Side chain by side chain: a minibinder for gamma-glutamylcyclotransferase

The target is gamma-glutamylcyclotransferase from Pseudomonadota: MTTPTELPPHIPCGCPLVAVYGTLRRGGSNDIRRWQSDVRWLGHCRLPGQLYDLGHYPGLILDGSCKVLAEVYELTPRLERELDRVEEVWPVDIGEYAKRIIDVELLPLDGGDPRPVQVLVYEAQPAGVHERALIDDDDWLGWWTRQER

The starting design is a 70-residue minibinder: SAEFDRLEAAVEALGDPELLARYRQVAAATQRFAREHGIADPFAVFIDTVGKSASPDSQRIARIYRRLQQ

Folding the sequences together gives this model.
């Protein structure tokens, strides 16, 4: 196998925070700590949208319909590069997820007052959720782990 | 290319339409990317992409390819 040597440069989105709602969450199958073991966990937020079941992982459409539980982490350019590869948006964008920067309320881990922040989210594309089941739960990881208990 | 054709045939033979759809989605995106950026070996980029993906189906495609090399 030949390692590609002519990839376009990775351009960070400029957002210092990421919100994760699926397999990247703590305890998920792709727990974000696999990509940066010392990643700083800041708290959680609610993402305005609807979860879909994509067969072992979720997709979120940011349509305002529900309040999806997400964990908020500090995002460095290096971590963003790893997540973009993991989510198949860079170097090759396969069209399953798109990067979105949105305003949310951060609920700090230490219990401090909620505050407005911007977060990067990997939103599912509409074609990827076509004919997929809705998840009637705001907490994908909790819902998923209950399926096998 | 012969590499894409051989892998597609192996994936198709499994009879899993979602897996085949995943293969075709990533392969098409990779080949378009390769044309746009002048990449000499689009198959190498494809294998790197599926091998690093969080997607279970992409990981399964990567495993199928490794099996074909044995």
């Amino acid at each position: 196998m030949t390692t590609p040597t002519e990839l376009p440069p990775h351009i960070p989105c400029g957002c210092p925070l990421v919100a994760v709602y699926g397999t990247l969450r703590r305890g998920g199958s792709n727990d974000i700590r696999r990509w940066q073991s010392d990643v700083r966990w800041l708290g959680h937020c609610r993402l305005p949208g609807q979860l879909y079941d994509l067969g072992h992982y979720p997709g979120l459409i940011l349509d305002g319909s529900c309040k999806v539980l997400a964990e908020v982490y500090e995002l460095t350019p290096r971590l963003e590069r790893e997540l973009d590869r993991v989510e198949e948006v860079w170097p090759v964008d396969i069209g399953e997820y798109a990067k979105r920067i949105i305003d949310v309320e951060l609920l700090p881990l230490d219990g401090g007052d909620p505050r407005p922040v911007q977060v990067l989210v990997y939103e599912a594309q509409p074609a990827g959720v076509h004919e997929r089941a809705l998840i009637d739960d705001d907490d994908w990881l909790g819902w998923w782990t209950r399926q096998e208990r | 290319s012969a590499e894409f054709d051989r892998l597609e045939a192996a994936v198709e033979a499994l009879g899993d339409p979602e897996l085949l759809a995943r293969y075709r989605q990533v392969a098409a995106a990779t080949q378009r990317f390769a044309r746009e950026h002048g990449i000499a070996d689009p198959f190498a980029v494809f294998i790197d992409t599926v091998g690093k993906s969080a997607s279970p189906d992409s990981q399964r495609i990567a495993r199928i390819y490794r099996r074909l090399q044995q």

Every structure here is a prediction, and every binding outcome is computed from those structures rather than measured.

The first trial is A29L, on the binder's second helix, where the alanine rests against target I94. For A29L, predicted binding is far lower than for the starting design, which stays the current lead. The variant cannot be placed reliably on the target, so its contacts are unknown. A likely explanation is that the helix lies close enough to I94 to leave room for a methyl group and little more.

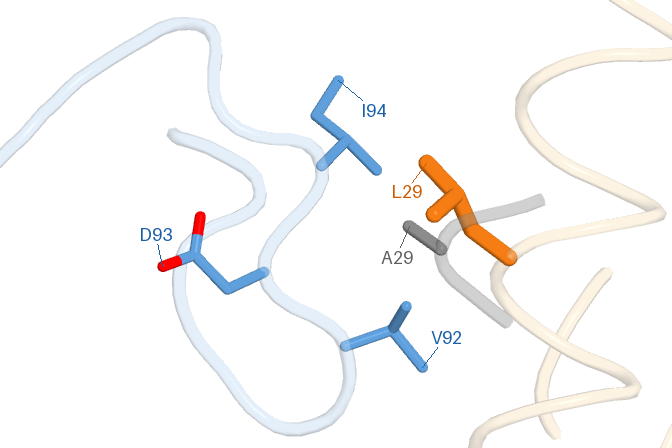
A29L beside target V92, D93 and I94, with the old side chain in gray, the new one in orange and target residues in blue. Throughout, dashed lines are the polar contacts of just the one model drawn; the description keeps to bonds found in a majority of the models.

One turn along the same helix, F33Y adds a hydroxyl to a ring that sits among target L7, P8, P91 and V92. With F33Y in place, the target is predicted to be engaged far worse than by the current lead. No dependable binding arrangement emerges. The patch is nonpolar, and the hydroxyl may either crowd it or be buried without a hydrogen-bond partner.

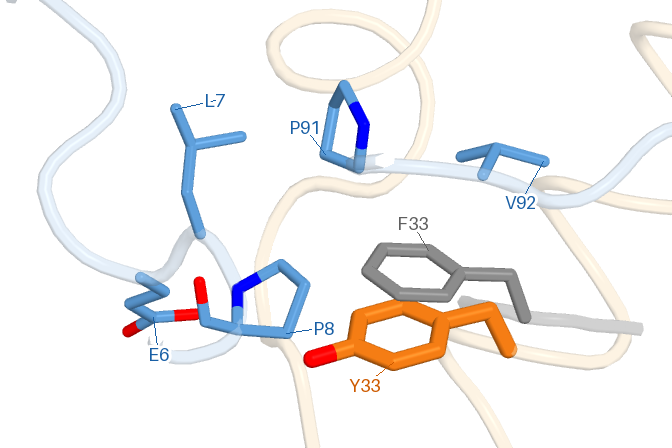
F33Y among target L7, P8, P91 and V92.

V26H replaces another second-helix residue that leans on target I94. The prediction classes this edit as affinity-reducing, and leaves the variant's position on the target uncertain. Histidine is larger and more polar than valine, so it is probably a poorer neighbor for an isoleucine.

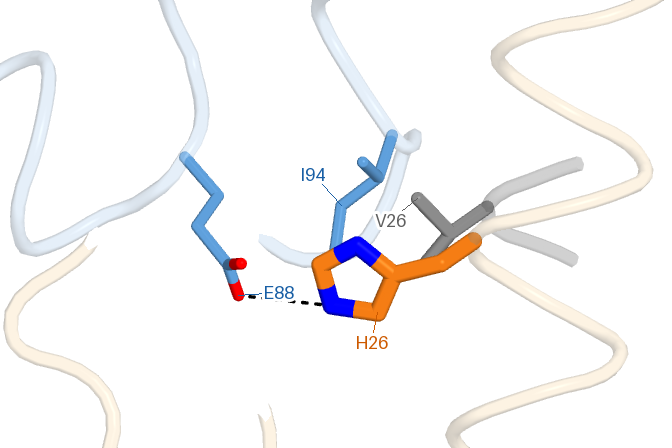
V26H near target E88 and I94.

R22N changes a second-helix arginine that forms salt bridges with target E88 and E96 and a hydrogen bond to target Y57. Introduced into the binder, R22N gives a predicted affinity that is badly compromised. There is no trustworthy pose to inspect, but a short, neutral asparagine presumably can neither reach the two glutamates nor balance their charge.

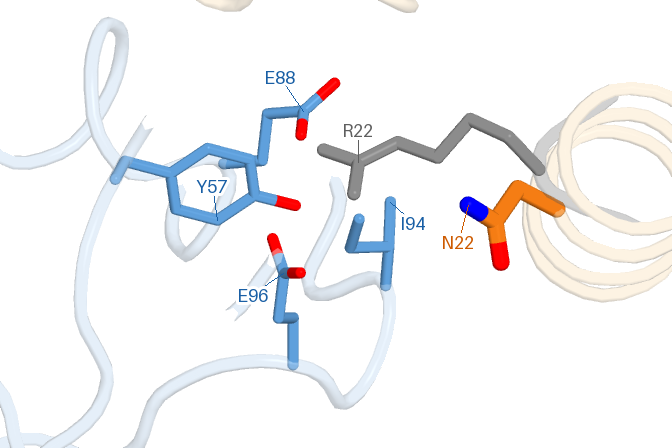
R22N, laid onto the earlier design's pose, with target Y57, E88, I94 and E96.

S53K/A54N alters the loop between the binder's third and fourth helices. S53 hydrogen-bonds to target E88, while A54 nestles against target N30 and V86 and bonds to both through its backbone. Against the current lead, the pair likely loses on predicted binding by a wide margin. The modelled complex is too uncertain to read. Larger side chains may keep this close-fitting loop from seating, although the loss cannot be assigned to either edit.

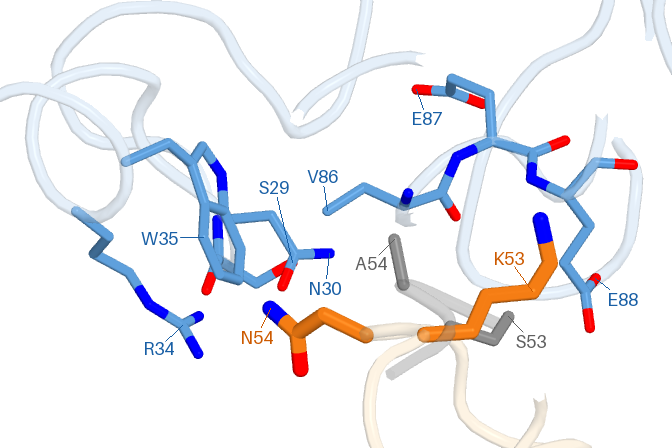
S53K/A54N, laid onto the earlier design's pose, with target residues including N30, V86 and E88.

S58H, on the fourth helix, replaces another serine that hydrogen-bonds to target E88. When S58H is introduced into the current lead, predicted binding declines sharply, and the binder finds no convincing position. Binder R22, S53 and S58 all converge on that glutamate, which suggests a tight space where a hydroxyl fits and a ring does not.

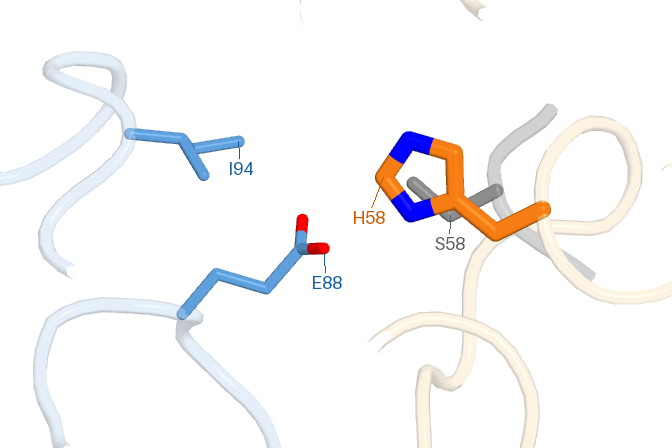
S58H with target E88 and I94.

Next door, D57Y changes a binder aspartate that has no consistent contact with the target. For D57Y, predicted binding is far higher, and this variant becomes the current lead. The new tyrosine packs against the target's own Y57 (the shared number is a coincidence). Elsewhere, binder V45 and I47 lose touch with target P4 and M1, respectively. The gain may come from the added packing, from removing a negative charge near an acidic part of the target, or from both.

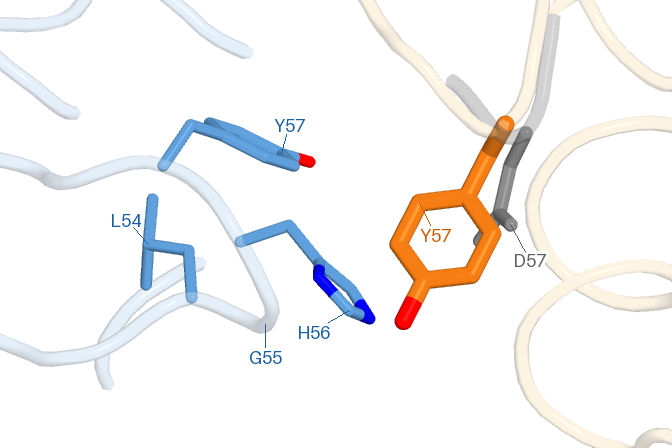
Binder edit D57Y beside target L54, G55, H56 and Y57.

Back on the second helix, Q25R replaces a glutamine that hydrogen-bonds to the backbone of target I94. With Q25R in place, the target is predicted to be engaged about as well as by the current lead, so Q25 stays. The arginine bonds to the backbone of target I94 and G95 and lies against E96. The extra contacts bring no clear benefit, perhaps because holding a long, flexible side chain still has its own cost.

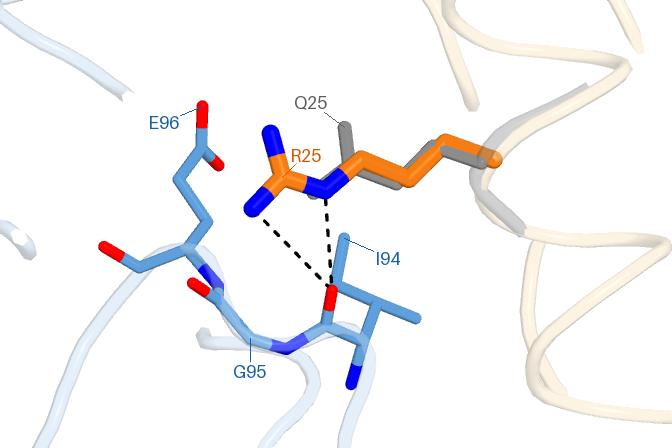
Q25R alongside target I94, G95 and E96.

P56A removes a proline at the start of the fourth helix that rests on target Y57. This edit is classed as strongly affinity-reducing in the prediction. The alanine makes no lasting contact with the target. Proline rings pack well on aromatic side chains and also restrict the backbone, so the edit may cost both a contact and some local rigidity.

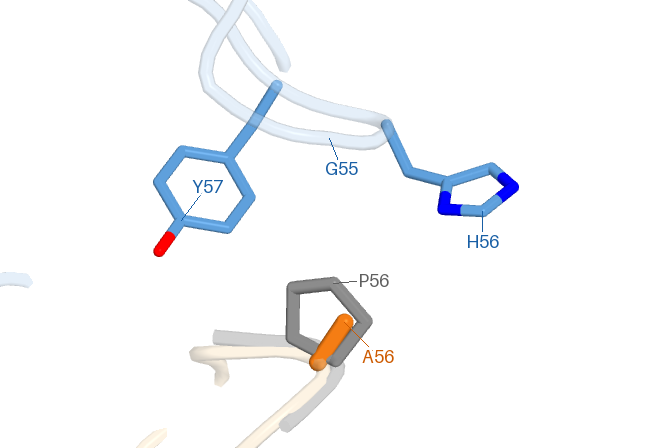
P56A near target G55, H56 and Y57.

F33L revisits the binder phenylalanine that touches target L7, P8, P91 and V92. Introduced into the binder, F33L gives an improved predicted affinity, and it joins D57Y in the current lead. Leucine keeps the contacts with P8, P91 and V92. Target L7 is now met by binder V45, and binder T49 gains a contact with V92. A smaller nonpolar side chain may let the third helix settle against this patch, which would also fit the poor showing of the larger, more polar tyrosine.

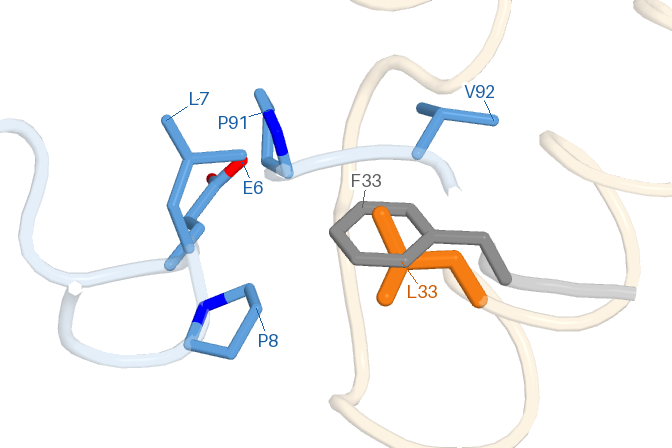
F33L among target L7, P8, P91 and V92.

R22K swaps one positive side chain for another at the position that bridges target E88 and E96. Against the current lead, R22K likely loses on predicted binding. Lysine retains both salt bridges, but binder T30 and L33 lose their respective contacts with target V92 and P91. Charge alone seems insufficient: arginine's broad, flat tip may span the glutamates in a geometry that better suits the rest of the helix.

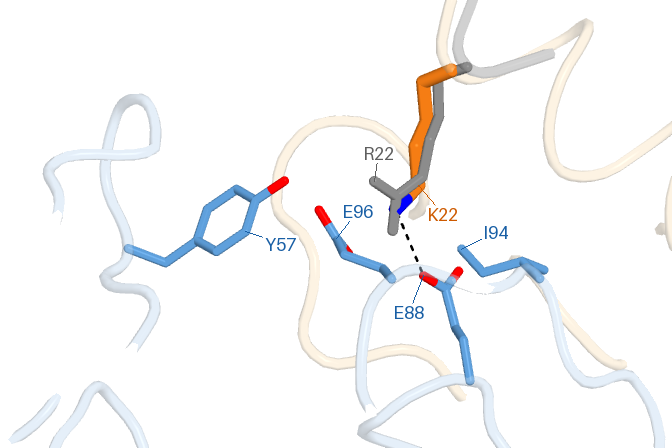
R22K with target Y57, E88, I94 and E96.

R22S puts a small polar residue in place of that same salt-bridging arginine. When R22S is introduced into the current lead, predicted binding declines steeply. Serine has no stable contact with the target. As with asparagine, giving up both reach and charge appears to cost more than the change to lysine does.

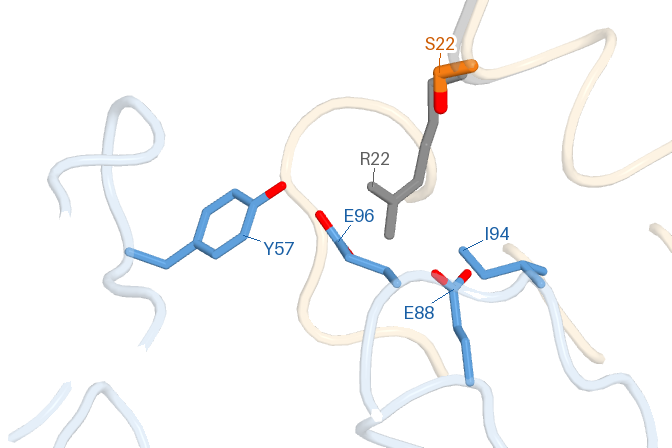
R22S with target Y57, E88, I94 and E96.

R22H/Q59N pairs another replacement of the arginine with an edit on the fourth helix, where Q59 only grazes target N30. For R22H/Q59N, predicted binding is far lower. Histidine just brushes target E88 and I94, N59 has no regular partner, and binder L33 slips away from target P91. The missing salt bridges are the probable cause, given the other results at position 22, though Q59N may contribute.

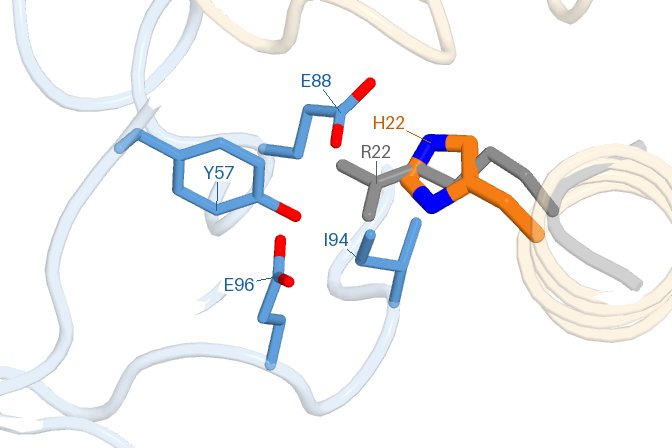
R22H with target Y57, E88, I94 and E96.

A54G/S55N returns to the binder loop, where A54 packs and hydrogen-bonds against target N30 and V86, and S55 lightly touches target Y57 and E88. With A54G/S55N in place, the target is predicted to be engaged better than by the current lead, and both edits are carried forward. Glycine gives up the alanine's packing but keeps both backbone hydrogen bonds. N55 lies against target Y57 and hydrogen-bonds to it, while binder L33 loses its contact with target P91. The new bond may supply the gain, and glycine may help the loop adjust, but the trial does not separate the two.

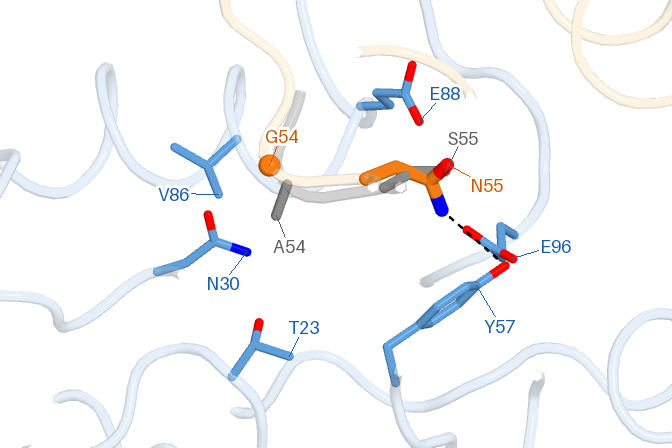
A54G/S55N with target residues including N30, Y57, V86 and E88.

H37W/Y57M changes two separate binder sites: H37 on the second helix, which touches target P8, and Y57 on the fourth, which packs against target Y57. The prediction classes the pair as affinity-neutral, and neither edit is kept. Tryptophan covers target P8 and P9, whereas methionine only skims the target tyrosine. A gain at one site could be cancelling a loss at the other. Alternatively, much of the benefit at binder position 57 may come simply from being rid of aspartate.

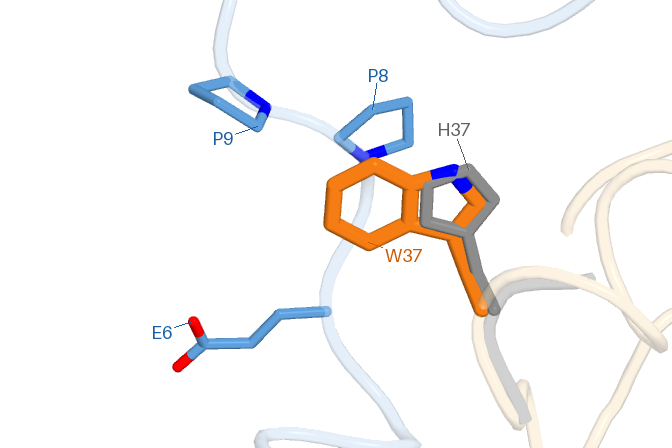
H37W beside target E6, P8 and P9.

A2D puts a negative charge on the first helix, at an alanine with no regular target contact. Introduced into the binder, A2D gives a predicted affinity that is essentially conserved, and the current lead stands. Binder I39 picks up a contact with target E6, but the aspartate itself stays clear of the target, which probably explains the tie.

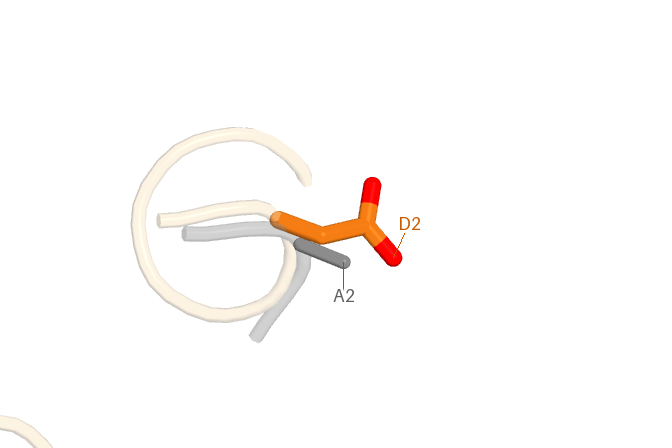
A2D, with no target residue close enough to be drawn.

E18L/A44E replaces a second-helix glutamate that forms a salt bridge with target R132, along with a third-helix alanine that has no steady partner. Against the current lead, the pair likely ties on predicted binding, and it is not adopted. Neither new side chain holds on to the target. The lost salt bridge may be worth little, as is common for charge pairs exposed to water, though an offsetting effect of A44E cannot be excluded.

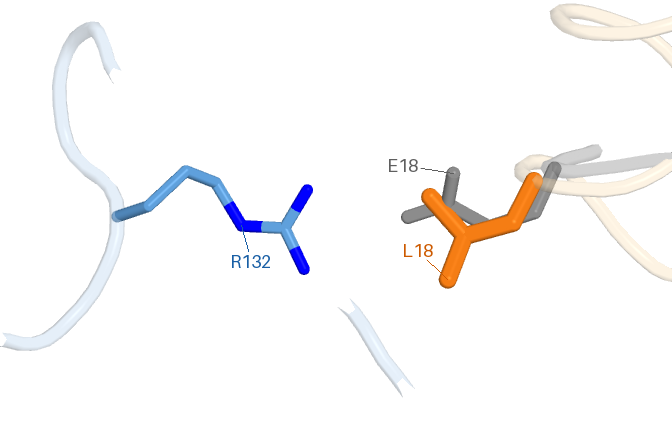
E18L beside target R132.

Y65F removes the hydroxyl from a fourth-helix tyrosine that makes no consistent target contact. When Y65F is introduced into the current lead, predicted binding holds steady, and Y65 is retained. Phenylalanine also sits away from the interface, so the hydroxyl seems to matter little there.

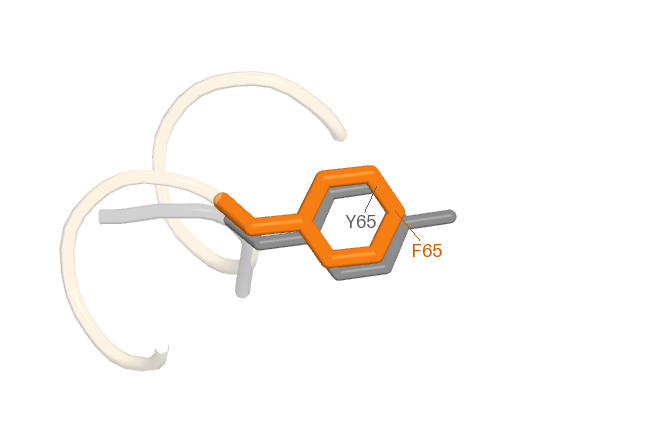
Y65F, with no target residue near enough to be drawn.

S53Y replaces the loop serine that sits against target E88 and hydrogen-bonds to it. For S53Y, predicted binding is far lower. The tyrosine packs against target W35, E82, R85 and V86 and hydrogen-bonds to E82, but the bond to E88 is gone. Other contacts shift too: binder K52 moves from target R85 to W35, and binder T49 leaves target V92. The new contacts apparently cannot make up for a small side chain that meets E88 and lets the loop sit close.

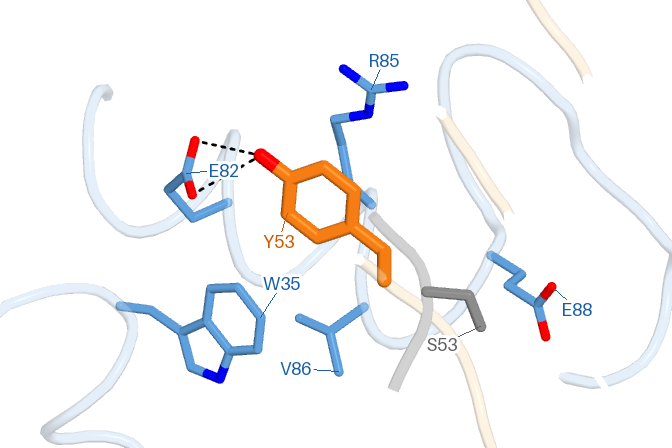
S53Y with target W35, E82, R85, V86 and E88.

The best design overall carries F33L/A54G/S55N/D57Y. Its interface is modelled with confidence, and its predicted binding is far better than that of the starting design.

Its sequence is: SAEFDRLEAAVEALGDPELLARYRQVAAATQRLAREHGIADPFAVFIDTVGKSGNPYSQRIARIYRRLQQ

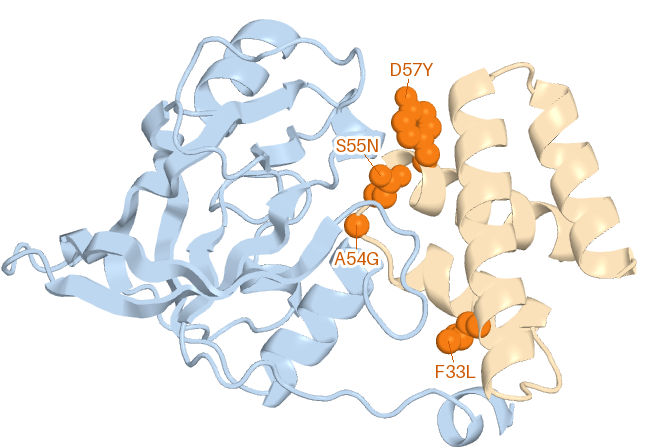
The whole final complex, with the target in pale blue, the binder in pale orange and the side chains that differ from the start as orange spheres.

The predictions favor a binder that surrounds target E88 with well-fitted polar groups. That means arginine at binder position 22, reaching both E88 and E96, and serines at 53 and 58. Lysine is only a partial substitute for the arginine, and variants with shorter residues there, or bulky ones in place of either serine, fare much worse. In the adjoining binder loop, the favored combination is G54, whose backbone bonds to target N30 and V86, with N55, which bonds to target Y57. That target tyrosine is also best met by proline at binder position 56 and by tyrosine rather than aspartate at 57.

Along the binder's second helix, the predictions favor compact nonpolar side chains: valine at 26 and alanine at 29 against target I94, and leucine at 33 against target P8 and V92. Binder position 25 accepts glutamine or arginine as a donor to the target backbone, and the edits tried at 2, 18, 44 and 65 make little difference. The changes to avoid are added bulk where the binder already lies close, polar groups on the nonpolar patches, and new contacts gained at the expense of those with target E88.